The target was the IS21-like element helper ATPase IstB from Sediminispirochaeta.

Target sequence: EAFDLSWPKGGLTQKQFNELSNLAFIERRENIILLGPSGLGKTHLMTALGQKACLNGYTAYFISCLDLLERLQRSRDQGRLKNKLTWFGKPHVLLIDEVGYENLNSEQAALFFQLINTRYERGSIILTSNKTFGKWGEIMADDAVATATLDRLLHHSHVVSLKGDSYRMKDRMKIGAVGF

Starting binder: GDTLEQLKAKLKKAIKDYKRQNKKLLAKRKALKAQGGDEDVLDNIDYVDTNIKNLKAGYLEYKAWLKAKIKAAQ

Structure prediction before any mutation:
């Protein structure tokens, strides 16, 4: 009872949609990482995939990276972090916009890692970022946290650059080896 | 590509499926609102509202695309 998955949505090319639009990544618990400079349609593509998932009966939740971290920090301060991490673990797809637009302090980076780890192999994440993975040491306050986060995030993932032909890296990505 | 008949069938199905899915989400929202306003319930209302918004937006775009394809096939 899925909607027609072949339609191109919101100006996306058929090629970009063919690789992502069958929504198989949701059943496989795979992530989608959308990289590129601001203003190139990453948020639009993320939103289109999330809307397509909703049309096909999947649950989805959309949030910016900074709003996500604010809610996790507030819940941690209230002694309810585990409950909130479980709540963010419930959607079939969690869509996180604008990762790395501002650097995270060490507390925020640890919370982000805990969220990624909560969903690892249990649910899909689609996220957008304007930073290449080599810059994630700067985003995450130190290289060790960045490496651990990328290991979980990219293990089962599709990576798409909107600056040119999209390409993917699936399964078993090497820590720190991914360039774009 | 799809025939005109196939496109018309897809449009009819899309409308029916959207109505069914939206009705389920609205019922969930109503049930949540009846529970009161603690922080966890408010989060769940926001979750459902986000899904209602995105389901509708996706549906309207898909429906418009199908109608354009049908018009072009006539």

Every structure and binding outcome here was computed, and nothing was measured.

The first mutant, E61I+Y62V, was predicted to be tolerated. On binder helix 2, E61 had formed a salt bridge with target K9, while Y62 had lain against target F3, D4 and W7. I61 instead met target A2 and F3, and V62 kept only F3, so new nonpolar contact may have offset the losses. The starting binder remained the template, the best design so far.

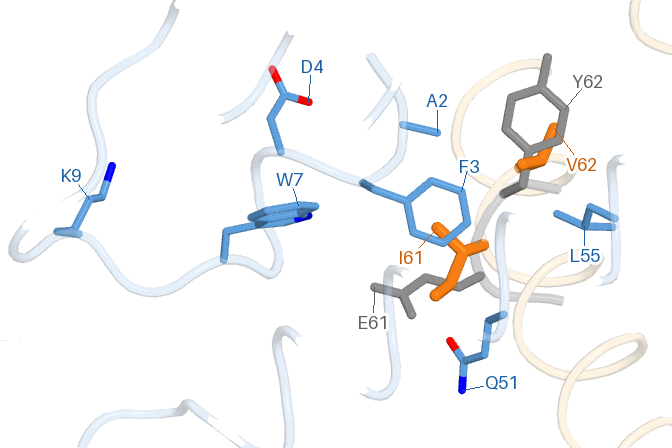
E61I+Y62V near target A2, F3, D4, W7 and K9, with old side chains gray, new ones orange and target residues blue. The close-ups each come from a single predicted structure, whose polar contacts are dashed; some don't hold up in repeat predictions, and the text doesn't count them.

R20D, on helix 1, was predicted to be damaging. Neither side chain touched the target steadily, yet the binder shifted: its L55 left target L55, and its E39 paired with target R80. Local contacts did not explain the cost of this charge reversal.

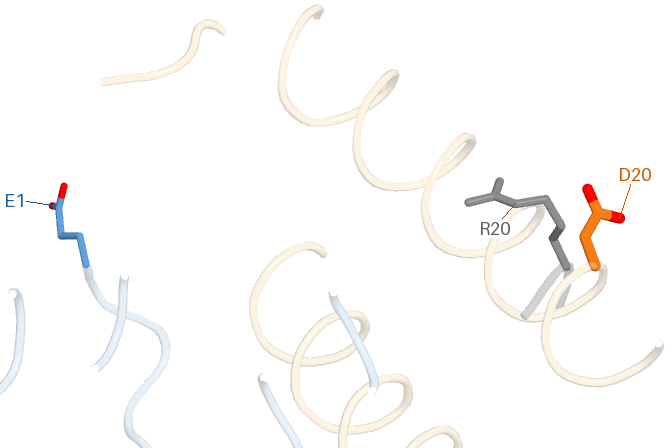
R20D beside target E1.

For D43G, on helix 2, the prediction was severe damage. D43 had formed salt bridges with target R71 and K84 and rested against W87, whereas the mutant could not be placed reliably. Glycine removed the charge suited to this basic patch and may also have loosened the helix.

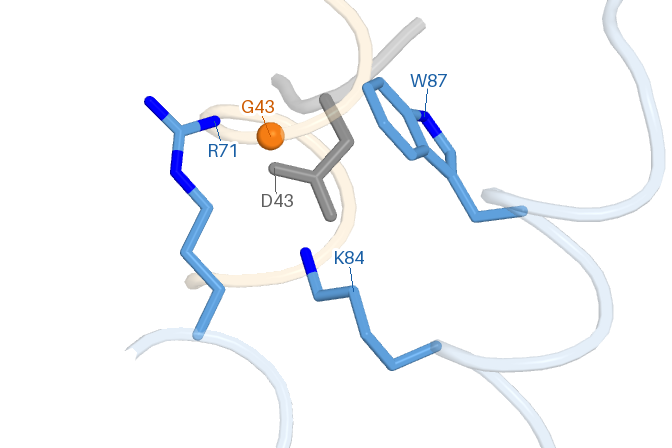
D43G with target R71, K84 and W87.

Y47S, a turn further along, came out as damaging in the model. The tyrosine had hydrogen-bonded to target T59 and nestled among T59, Y61, W87 and P91. Serine reached only Y61 and W87, and the binder shifted, probably because so short a side chain could not fill the site.

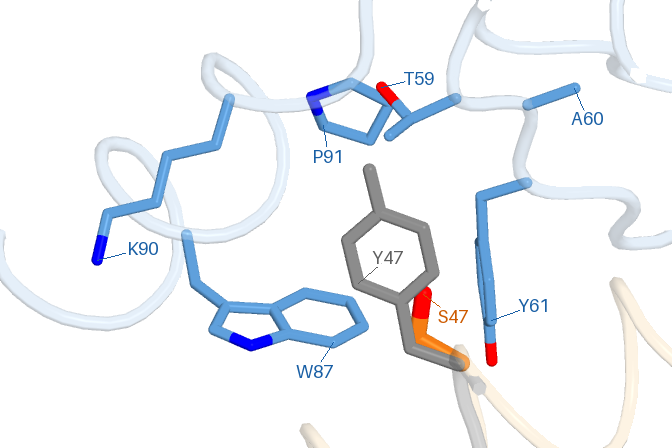
Y47S among target T59, Y61, W87 and P91.

Q21M+N44D was predicted to be advantageous and became the template. On helix 1, a hydrogen bond from Q21 to the backbone of target L55 gave way to methionine packing against that leucine. On helix 2, D44 kept the hydrogen bond that N44 had made to target W87. Either the nonpolar contact or the added charge could have helped, but neither replacement was tried alone.

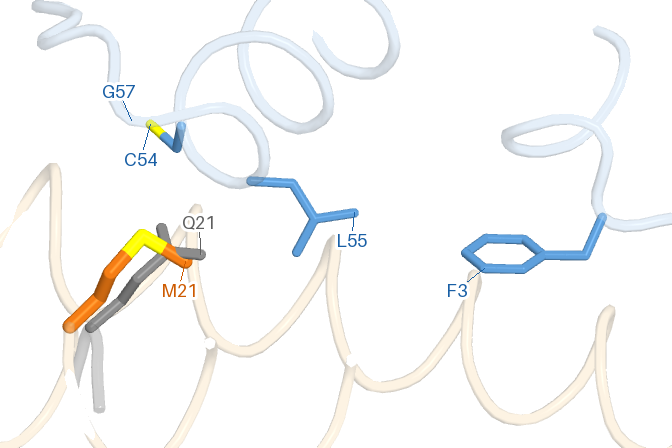
Q21M near target C54, L55 and G57.

The replacement D43S was predicted to be highly damaging. Where aspartate had bridged target R71 and K84, serine gave no dependable binding arrangement. Since a small polar residue failed as glycine had, the lost negative charge seemed the likeliest shared cause.

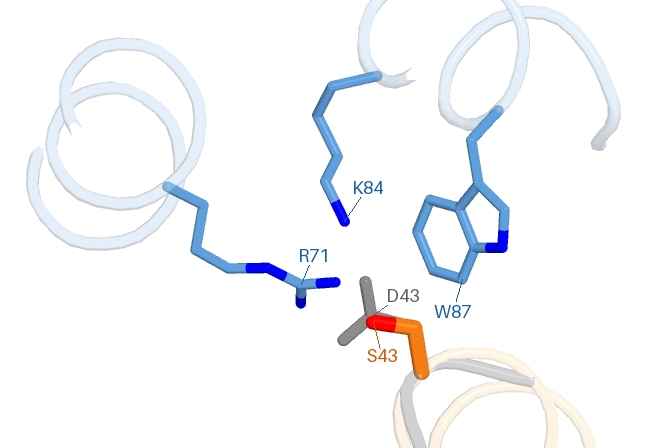
D43S laid onto the earlier design's pose, with target R71, K84 and W87.

Modelling marked G58A, on helix 2, as damaging. Glycine had only grazed target Q51 and L55. Alanine pressed against both, while binder L55 lost its contact with target L55. The extra methyl group may have crowded a closely fitting spot.

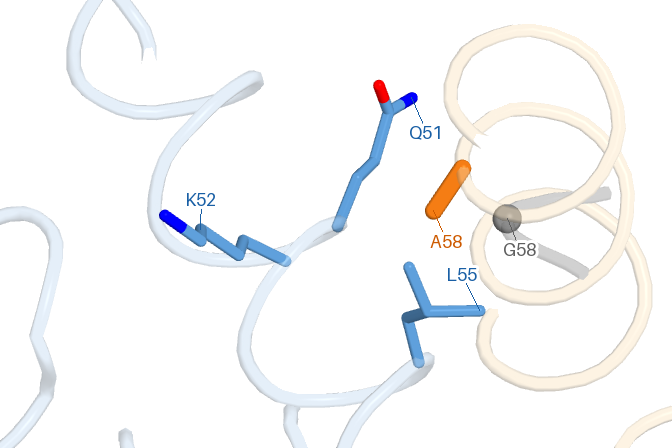
G58A facing target Q51, K52 and L55.

E61A was computed to be advantageous and was carried forward. In the template, E61 no longer paired with target K9 and merely brushed target Q51, and alanine made no lasting contact. The contacts offered little explanation, though alanine's preference for helices or the removal of an unpaired charge might have contributed.

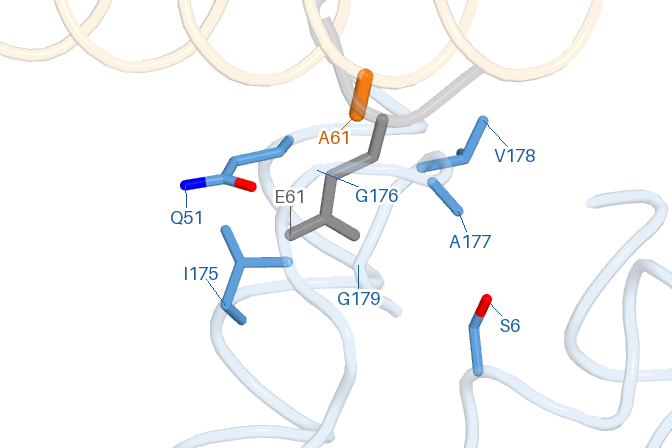
E61A with target S6, Q51 and I175 through G179.

M21I was predicted to be tolerated, so methionine stayed. By then M21 only skimmed target C54, L55 and G57, while isoleucine settled against G57. Either nonpolar residue apparently sufficed at this lightly engaged position.

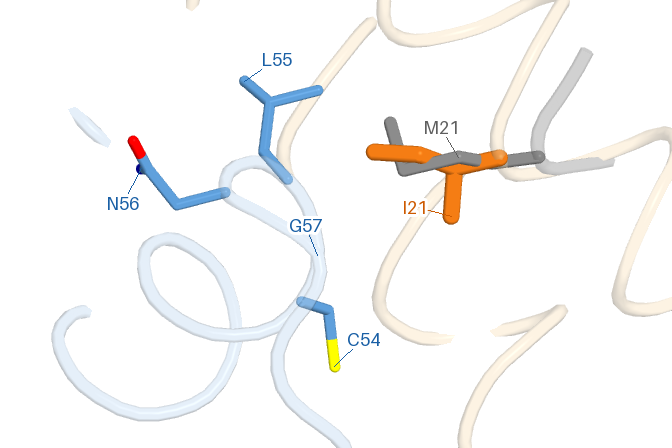
M21I near target C54, L55 and G57.

Shortening binder L55, in the mutant L55V, was predicted to be very damaging. From helix 2, leucine had reached target C54 and L55, but valine reached only C54. Binder N54 also lost its hydrogen bond to target Q51. Binder M21 gained contact with target L55 without making up the loss, suggesting that leucine's reach mattered.

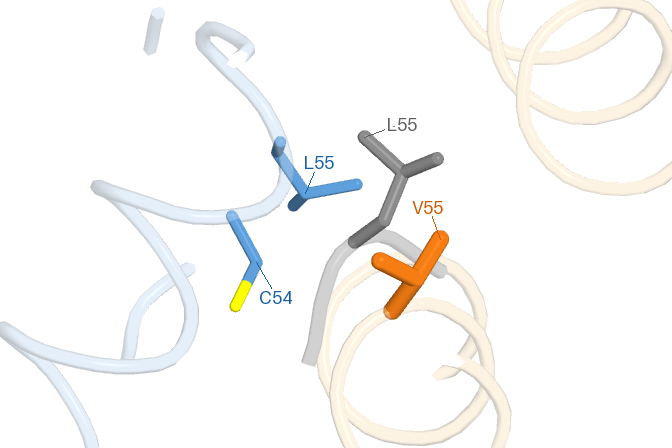
Binder L55V opposite target C54 and L55.

The model found Y47D severely damaging. Tyrosine had fitted among target T59, Y61, W87 and P91, but with aspartate no trustworthy complex emerged. As with serine, losing the ring probably hurt, and placing a charge against this largely nonpolar surface may have added a penalty.

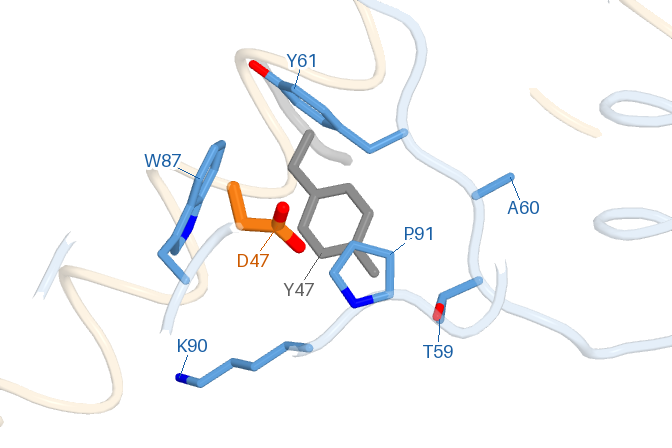
Y47D among target T59, Y61, W87 and P91.

L60T, on helix 2, was neutral in the prediction and was not kept. Neither leucine nor threonine consistently met the target, which probably explained the indifference.

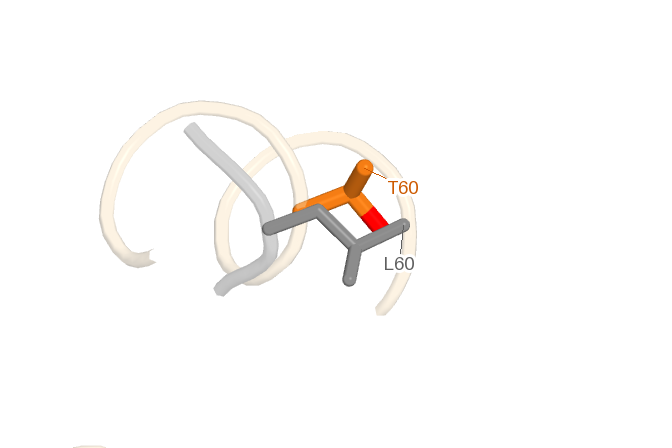
L60T, with no target residue close enough to be drawn.

T50V was predicted to be advantageous and entered the template. On helix 2, threonine had by then leaned only on target F62. Valine engaged both Y61 and F62, and binder Y47 gained contact with target K90. Exchanging a hydroxyl for a methyl group preserved the branched shape and presumably suited the aromatic neighbours better.

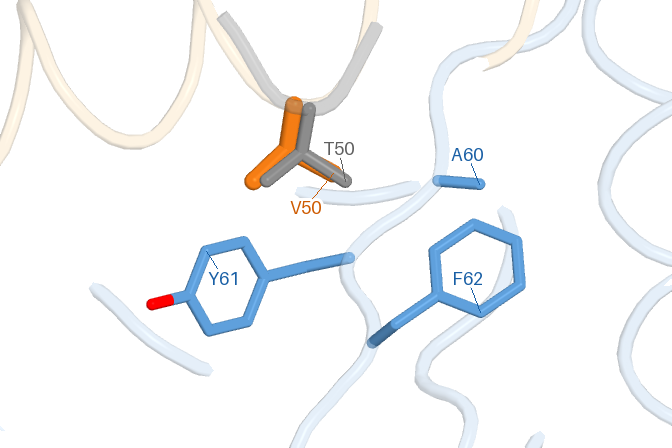
T50V against target A60, Y61 and F62.

W65Y, late in helix 2, was modelled as tolerated, leaving the template unchanged. Tryptophan had touched target F3, whereas tyrosine found no stable partner. Binder M21 gained contact with target L55 as binder Y47 lost target K90, and these changes may have roughly balanced.

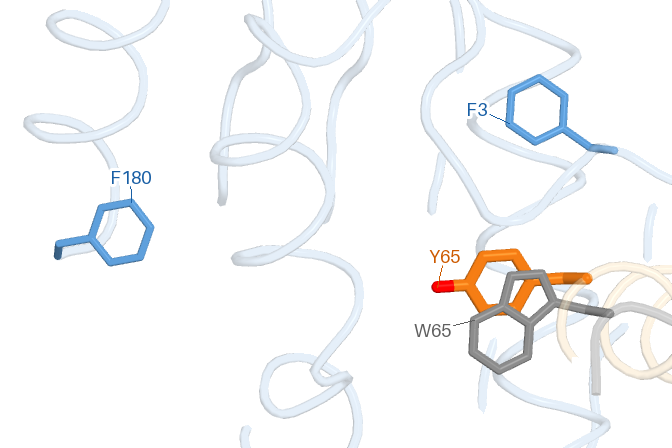
W65Y near target F3 and F180.

The prediction for N54F, in the middle of helix 2, was advantageous, and this mutant became the template. Asparagine had hydrogen-bonded to target Q51 and touched F62. Phenylalanine spread across target T47, G50, Q51, C54, A60 and L95. Covering this broader patch apparently outweighed losing both the hydrogen bond and the contact of binder V50 with target F62.

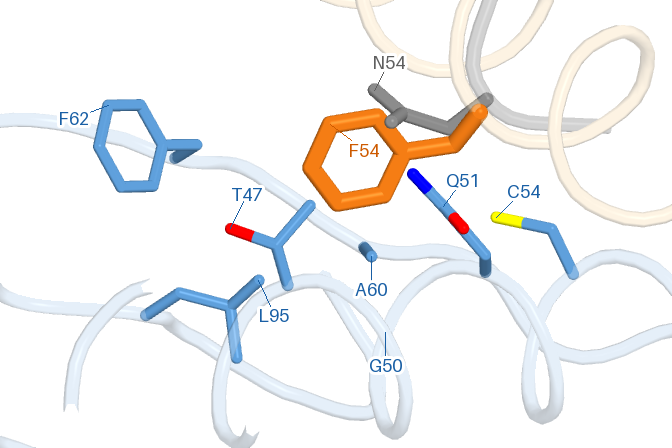
N54F among target T47, G50, Q51, C54, A60 and L95.

D40P was predicted to be tolerated and was not adopted. The salt bridge from D40 to target R80 disappeared, and proline made no steady contact, but binder E39 paired with target K84. That pairing may have compensated, and proline is generally easier to accommodate near the start of a helix, as here.

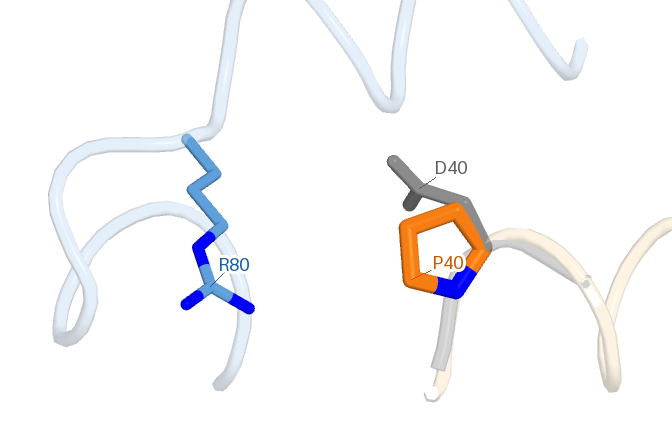
D40P beside target R80.

Y62V+W65R made no appreciable difference to predicted binding, and the template stood. Y62 had rested on target L55 and F180, and W65 on target A2 and F180. Valine scarcely reached target L55 and arginine had no regular partner, while binder M21 gained contact with target L55. The two aromatic residues thus seemed dispensable.

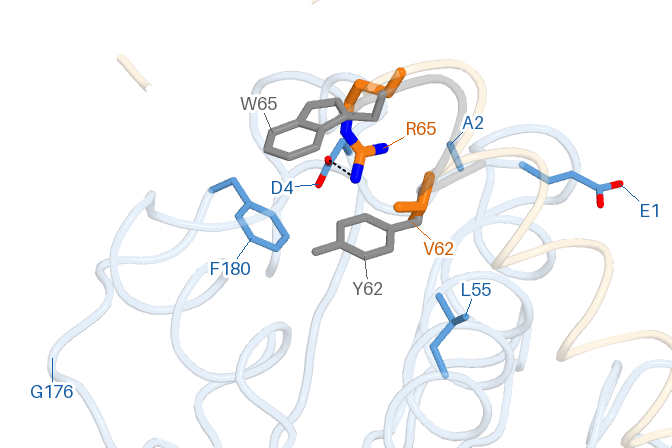
Y62V+W65R near target A2, L55 and F180.

The best design overall carried Q21M+N44D+T50V+N54F+E61A, a combination predicted to be highly advantageous over the start, and its interface was modelled with confidence.

Final binder: GDTLEQLKAKLKKAIKDYKRMNKKLLAKRKALKAQGGDEDVLDDIDYVDVNIKFLKAGYLAYKAWLKAKIKAAQ

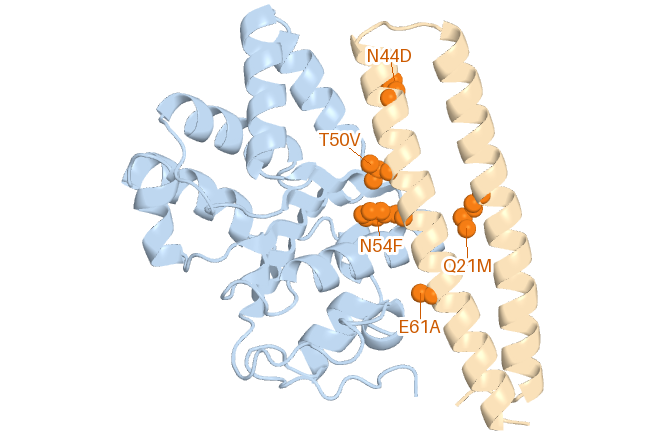
The whole final complex, with the target pale blue, the binder pale orange and side chains that differ from the start as orange spheres.

Overall, the predictions favored a binder whose helix 2 offered a nonpolar face beside an acidic stretch. That face called for an aromatic ring at position 47 against target Y61, W87 and P91, a small nonpolar residue at 50 against target Y61, a large hydrophobic ring at 54 reaching target T47, C54 and L95, and leucine at 55 against target C54 and L55. In the acidic stretch, position 43 needed its aspartate, which finally paired with target K84. Binder E39, D40, D44 and D46 paired with target R74, R80, K90 and R71, respectively, although D40 was replaceable and E39 and D46 were never varied. Alanine was preferred to glutamate at 61, while positions 21, 60, 62 and 65 allowed some latitude. The changes to avoid in the binder, by these predictions, were removing the charge at 43, shrinking 47 or 55, enlarging G58 and making R20 acidic.